# Shaping a minibinder for a hemerythrin-like protein

The target is a hemerythrin-like metal-binding domain protein from Noviherbaspirillum, possibly a single domain of the full protein.

Target sequence: MCITLTPDSTTLGIAFMDDAHDALHRKLDQFSALSDDAFASAFEELIENVRAHFAEEEQAMQAIDFAGTSCHRGQHVQALSALHHALQRIREGAIAEGREVIGLFSQWLNFHIGSMDAMLALVMRDVQAEKASCVAA

The site is a long, mostly helical surface running from His85 and Val101, past Trp108 and Phe111, to Met119 and Asp126. The binder is a 79-residue minibinder whose first two helices lie against it.

Starting binder: QNKSSFLKILKKQLLELKFEALKELAKQVAKFASNGKIAEKAKKTAKEIIKDSKGDDSEQLQQILEEFEDVLAQVRRNQ

The predicted pose of the binder on its target:
């Protein structure tokens, strides 16, 4: 059986990550049907959902002393900064720009999941397996 | 109602994040070369990222992908 991680996949085999990624994708999918009046409020909710998920990942990285923590965290900071700047544009009335940001962020998120999150998940599973093997010996 | 400078800046920023992610992935693959399980799965992940990214016209991304393939070749020789 060959088990592979790909940039197209949202399934990493770590429950808290897979659950959060599914929720974010569902949230992002809702934006195409939102009226302009509802857009800013939904975008604020998205930002909070993204922040909360990134915090969970950062806690997991700290727990295993993940070698890629600094770069992965930097990605999170930059993505959130971009979303906050987009919210400012949306509040100024640039809803069409906000709709484009949803698409761009979704593409980046899928790349991030398939690259950096996939590596984190891979290492997390390996650390857990090594600890189980060590304890059993 | 032409393209705002904000969207141009955002697109560039997100592309730069992809460059940094690929560089970090290459470093991690190199670091875990002695752990065959992690190295093999990381190589598969990296090959899919390279496949999905080769449509990008950026010379910077192409150069980073070449460096990444060199790291993969080194990891493969150590298997």
């Amino acid at each position: 059986m060959c088990i592979t991680l790909t940039p197209d996949s949202t399934t990493l085999g770590i429950a808290f990550m897979d659950d959060a990624h599914d929720a974010l994708h569902r949230k992002l999918d809702q934006f195409s049907a939102l009226s302009d009046d509802a857009f800013a409020s939904a975008f604020e909710e998205l930002i909070e959902n993204v922040r909360a998920h990134f915090a969970e990942e950062e806690q997991a990285m700290q727990a295993i002393d993940f070698a890629g923590t600094s770069c992965h965290r930097g990605q999170h900071v930059q993505a959130l900064s971009a979303l906050h700047h987009a919210l400012q544009r949306i509040r100024e009335g640039a809803i069409a720009e906000g709709r484009e940001v949803i698409g761009l962020f979704s593409q980046w998120l899928n790349f991030h999941i398939g690259s950096m999150d996939a590596m984190l998940a891979l290492v997390m599973r390996d650390v857990q397996a090594e600890k189980a093997s060590c304890v059993a010996a | 109602q032409n393209k705002s400078s904000f969207l141009k800046i955002l697109k560039k920023q997100l592309l730069e994040l992809k460059f940094e992610a690929l560089k970090e992935l290459a470093k991690q693959v190199a670091k875990f070369a002695s752990n065959g399980k992690i190295a093999e799965k990381a190589k598969k992940t990296a090959k899919e990222i390279i496949k999905d990214s080769k449509g990008d016209d950026s010379e910077q991304l192409q150069q980073i992908l070449e460096e990444f393939e060199d790291v993969l070749a080194q990891v493969r020789r150590n298997q």

Every complex here is a computed model, so each outcome is a prediction, not a measurement. Each step makes one edit to the baseline, the best binder so far.

## Helix 1 and helix 3

Q: What does L17Q do in the middle of helix 1?

A: Predicted binding is weaker, and the edit is dropped. The binder's Leu17 rests against the target's Gln75, Gln78 and Trp108, with a backbone hydrogen bond to Gln75. Glutamine loses that bond, though it hydrogen-bonds to Gln78 and Trp108 and reaches Phe111. These polar contacts apparently cannot replace leucine's nonpolar fit.

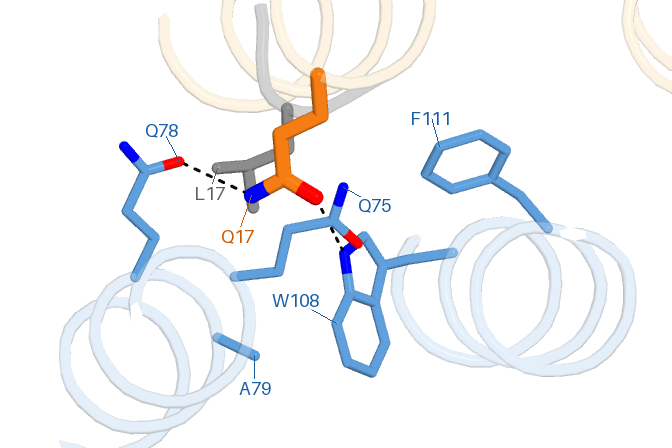
L17Q near the target's Gln75, Gln78, Trp108 and Phe111, with the old side chain gray, the new one orange and target residues blue. These views use one predicted model apiece and draw its polar contacts as dashes; a bond that most other predictions lack is treated as absent in the text.

Q: How does Q60E fare in helix 3?

A: Predicted binding is about the same, so the baseline stays. Neither side chain holds a lasting contact with the target, which probably explains why the added charge matters little.

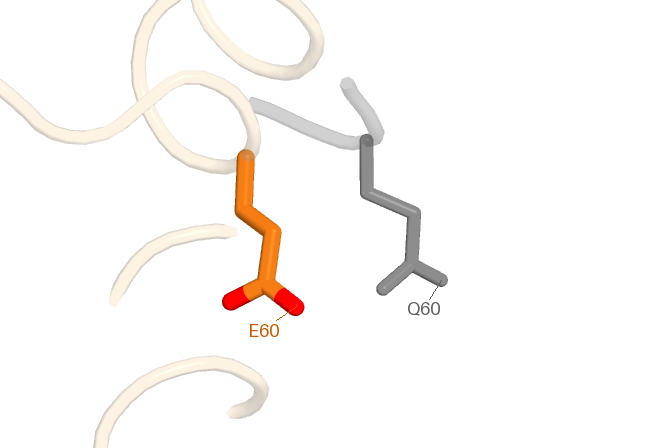
Q60E, with the old binder overlaid on the new pose and no target residue near enough to draw.

Q: What about L10Q, early in helix 1?

A: This variant is expected to be a weaker binder and is set aside. Leu10 lies against the target's Val101 and Leu104. Glutamine keeps Val101, leaves Leu104 and hydrogen-bonds to the backbone of Ala82. The likely cost is placing a polar amide among nonpolar side chains, where it gives up favorable contact with water.

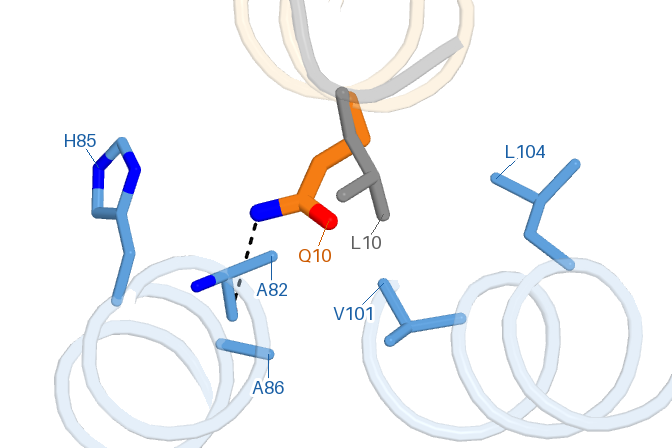
L10Q among the target's Ala82, Val101 and Leu104.

## The edges of the interface

Q: What happens with K41R in helix 2?

A: It is predicted to bind more tightly and becomes the baseline. Lysine and arginine both lean on the target's Leu122. Arginine keeps the positive charge and offers a broader, flatter tip, which may suit this surface. The contacts alone do not explain the gain, since the binder's Gln28, Lys31 and Ile38 all lose some.

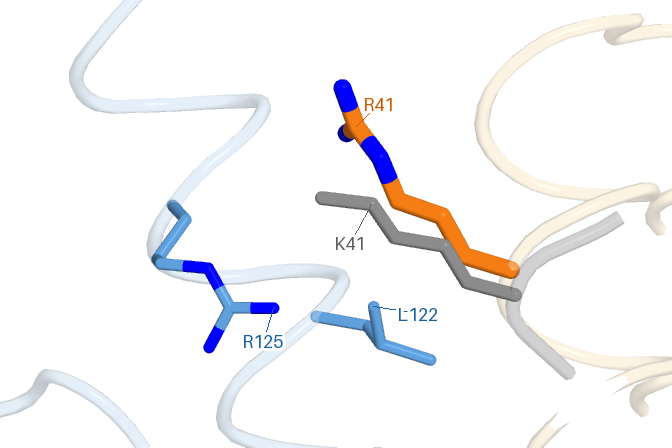
K41R beside the target's Leu122 and Arg125.

Q: And the same swap in helix 1, K23R?

A: Predicted binding is much stronger, so the baseline now carries K41R+K23R. Neither residue at position 23 stays in touch with the target. Elsewhere, the binder's Gln28 and Lys31 regain the target's Phe66 and Ala67, and its Asn35 hydrogen-bonds to Asp126, while Leu22, Phe32 and Ile38 lose contacts. Any benefit seems indirect, and its cause is unclear.

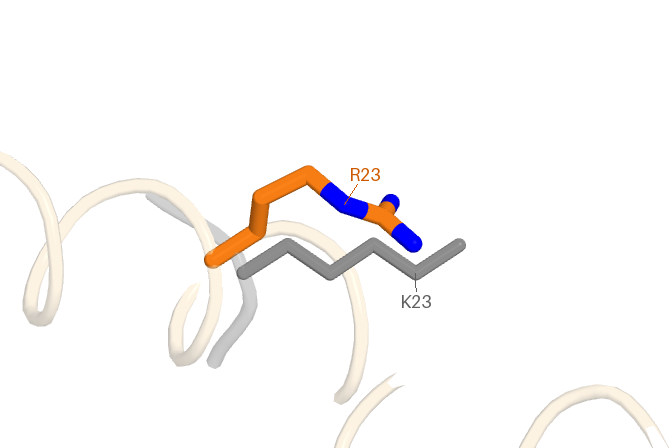
K23R, with no target residue close enough to be shown.

## Along the face of helix 1

Q: What does L7Y do near the start of the helix?

A: It scores far below the baseline in predicted binding and is dropped. Leu7 touches the target's Glu100, and tyrosine keeps that contact while adding Leu104. No lost contact accounts for the result, though a rigid ring may fit here less comfortably than leucine.

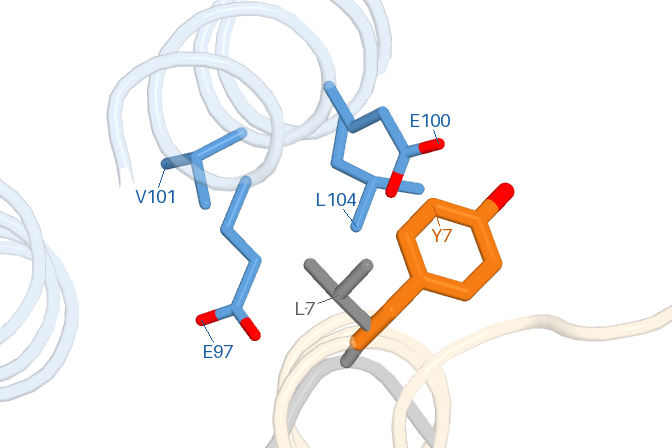
L7Y near the target's Glu100 and Leu104.

Q: How does A21V fare?

A: It is predicted to bind much more weakly, so alanine stays. Both residues meet the target's Phe111 and Met116. With valine, however, the binder's Phe6 loses Val101, Leu14 loses Leu104, and Leu17 loses its backbone bond to Gln75. Valine is bulkier and less suited to helices, and it may nudge this one out of its seat.

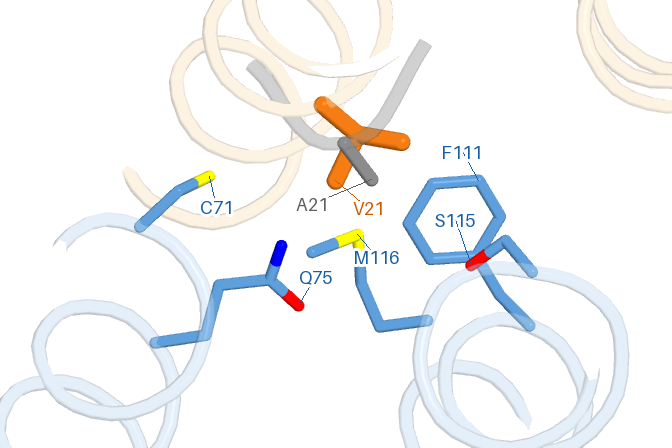
A21V facing the target's Phe111 and Met116.

Q: What does L17Q do on the current baseline?

A: Predicted binding is much weaker, and leucine remains. Glutamine again hydrogen-bonds to the target's Gln78 and Trp108 while losing the backbone bond to Gln75. The binder's Ala21 also parts from Met116, as it does in the first step. The repeat suggests that this spot prefers a nonpolar side chain.

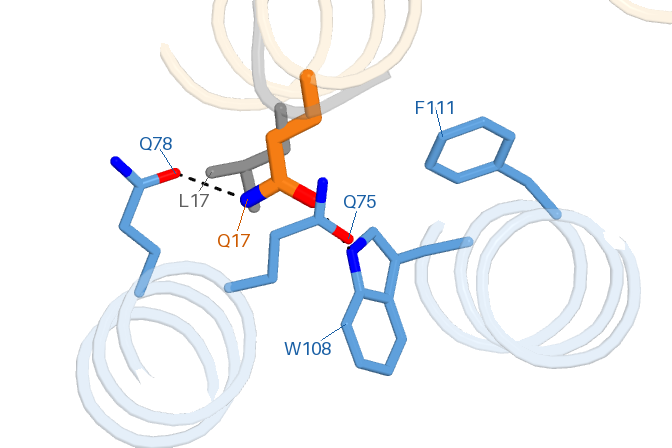
L17Q with the target's Gln75, Gln78, Trp108 and Phe111.

Q: What comes of L10A?

A: It scores about level with the baseline in predicted binding and is not adopted. Alanine gives up the target's Val101 and only grazes Leu104, which the binder's Leu14 also loses. Leucine's bulk therefore looks dispensable, supporting the idea that L10Q suffers from its polar group.

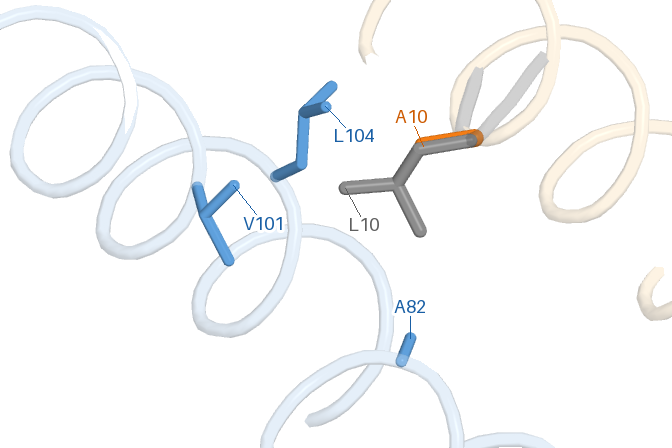
L10A near the target's Ala82, Val101 and Leu104.

Q: And another change to alanine, E24A?

A: This one is expected to be a far weaker binder and is discarded. Glu24 reaches the target's Cys71 and Met116, while alanine reaches only Cys71. The binder's Leu25 also loses Met116, and Arg41 loses a hydrogen bond it makes in the baseline to the backbone of the target's Gly114. Glutamate's length may matter here, since its carbon stem can cover nonpolar surface.

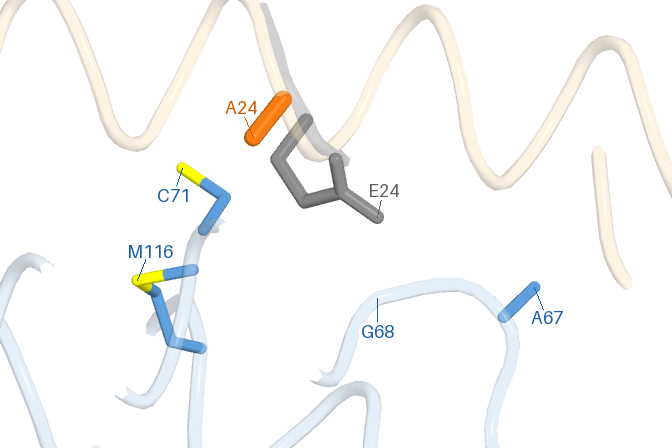
E24A near the target's Cys71 and Met116.

Q: What does the charge reversal E20K do?

A: The variant is predicted to bind far more weakly, so glutamate stays. Glu20 just brushes the target's Cys71 and Gln75, and lysine brushes Gln75 and Gln78. Such light contacts explain little. The reversal may act indirectly, as the binder's Leu25, Gln28 and Arg41 all lose contacts.

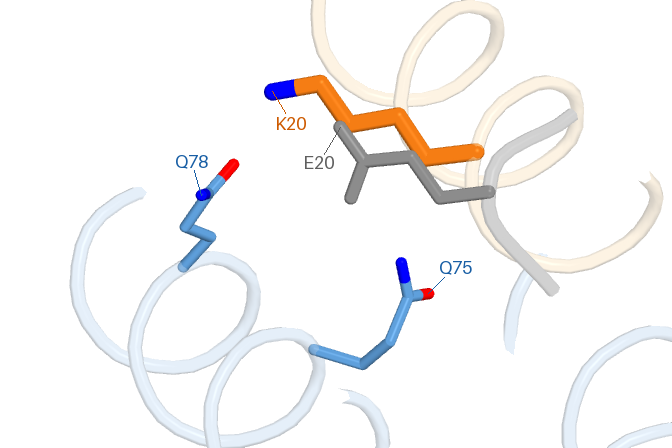
E20K beside the target's Gln75 and Gln78.

Q: How does L17D fare?

A: It falls far below the baseline in predicted binding and is rejected. The model cannot place this binder reliably, so its contacts are uncertain. Aspartate is short, charged and a poor helix former, plausibly a bad substitute for leucine against the target's Trp108. That agrees with both glutamine results.

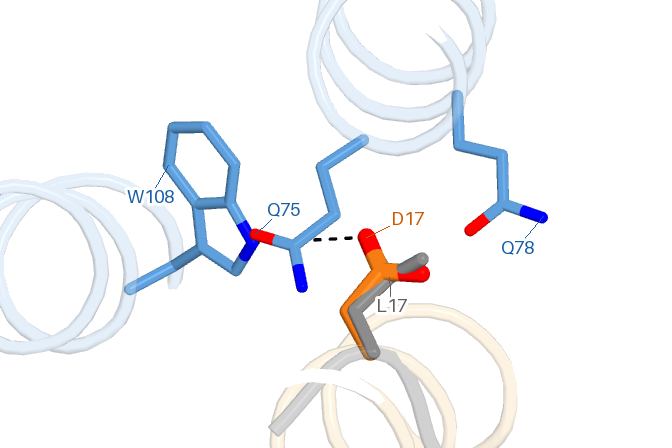
L17D with the target's Gln75, Gln78 and Trp108.

## Along helix 2

Q: What happens with E48D?

A: Predicted binding is much weaker, leaving the baseline unchanged. Glu48 lies against the target's Phe111, whereas aspartate, one carbon shorter, has no stable target contact. The binder's Leu25, Gln28 and Phe32 lose contacts too. The charge is the same, so reach or helix preference is the likelier cause.

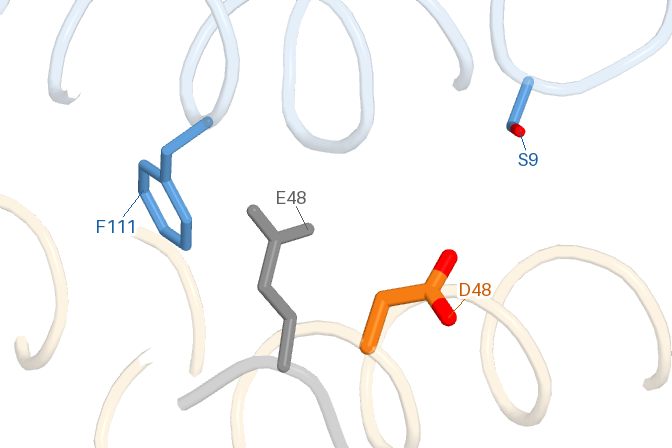
E48D near the target's Ser9 and Phe111.

Q: What about K37R?

A: It is expected to be a much weaker binder and is not kept. Lys37 rests on the target's Leu122, while arginine moves to Asp126 and forms a salt bridge. Meanwhile, the binder's Arg41 loses Ala118 and its bond to Gly114. An exposed salt bridge often gains little in water, and this one seems not to repay those losses.

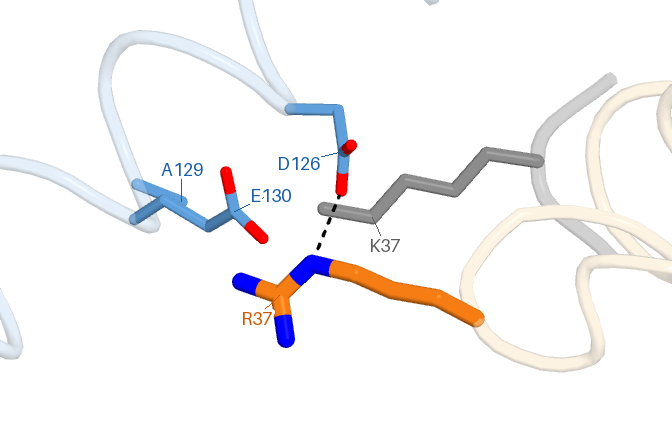
K37R near the target's Asp126, Ala129 and Glu130, with the old binder overlaid on the new pose.

## Helix 1 and the target's aromatic residues

Q: What does F6L do?

A: It scores far below the baseline in predicted binding, so phenylalanine stays. Phe6 spans the target's His85, Ala86, Arg89 and Val101. Leucine keeps only His85 and Arg89, and the binder's Leu10 shifts from Leu104 to Ala82. The broad ring probably fills this patch in a way leucine cannot.

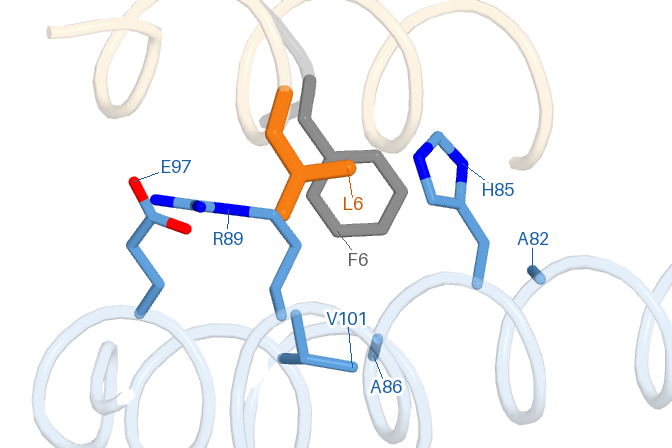
F6L among the target's His85, Ala86, Arg89 and Val101.

Q: How does K18Y fare?

A: It is predicted to bind much more weakly and is dropped. Lys18 lies along the target's Phe111. Tyrosine keeps that contact and adds Trp108, including a hydrogen bond to its backbone. Farther along, however, the binder's Gln28, Lys31 and Phe32 lose Phe66, Ala67 and Val123. The ring may gain its local fit by tilting the rest of the helix away.

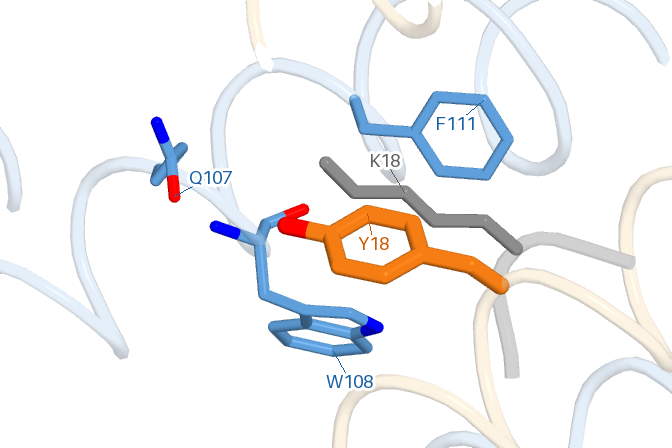
K18Y beside the target's Gln107, Trp108 and Phe111.

## The whole interface

The best design is K41R+K23R. It is predicted to bind far more tightly than the starting binder, and its interface is modeled with confidence.

Final binder: QNKSSFLKILKKQLLELKFEALRELAKQVAKFASNGKIAERAKKTAKEIIKDSKGDDSEQLQQILEEFEDVLAQVRRNQ

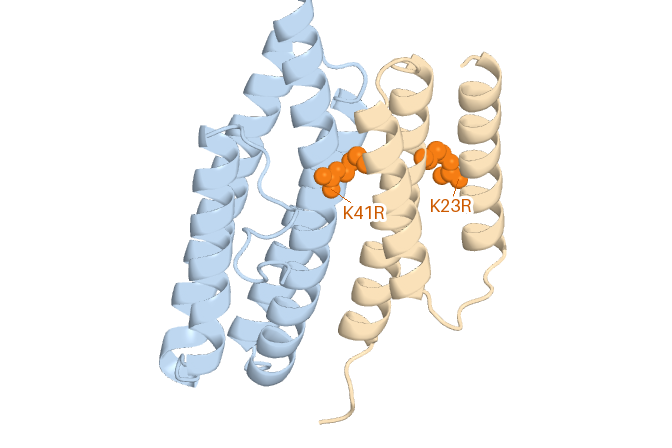
The final complex, with the target pale blue, the binder pale orange and the changed side chains as orange spheres.

The predictions favor a binder that lays helix 1 along the site, with aromatic Phe6 between the target's His85 and Val101, nonpolar Leu17 against Trp108, and small Ala21 facing Phe111 and Met116. The binder's Leu14 and Leu25 also make nonpolar contacts, though neither is tested. Position 10 accepts leucine or alanine, but fares worse with glutamine.

Around that core, the models favor full-length glutamates at binder positions 24 and 48, glutamate over lysine at 20, and lysine at 18 and 37. Arginine is preferred at 41, near the target's Leu122, and at 23, for reasons the contacts leave open.

The changes to avoid, by these predictions, are polar or charged residues at binder position 17, extra bulk at 21, tyrosine at 7 or 18, and smaller side chains at 6, 24 or 48. A new hydrogen bond or salt bridge is not enough to justify an edit: on this target, the models favor preserving the fit along the whole interface.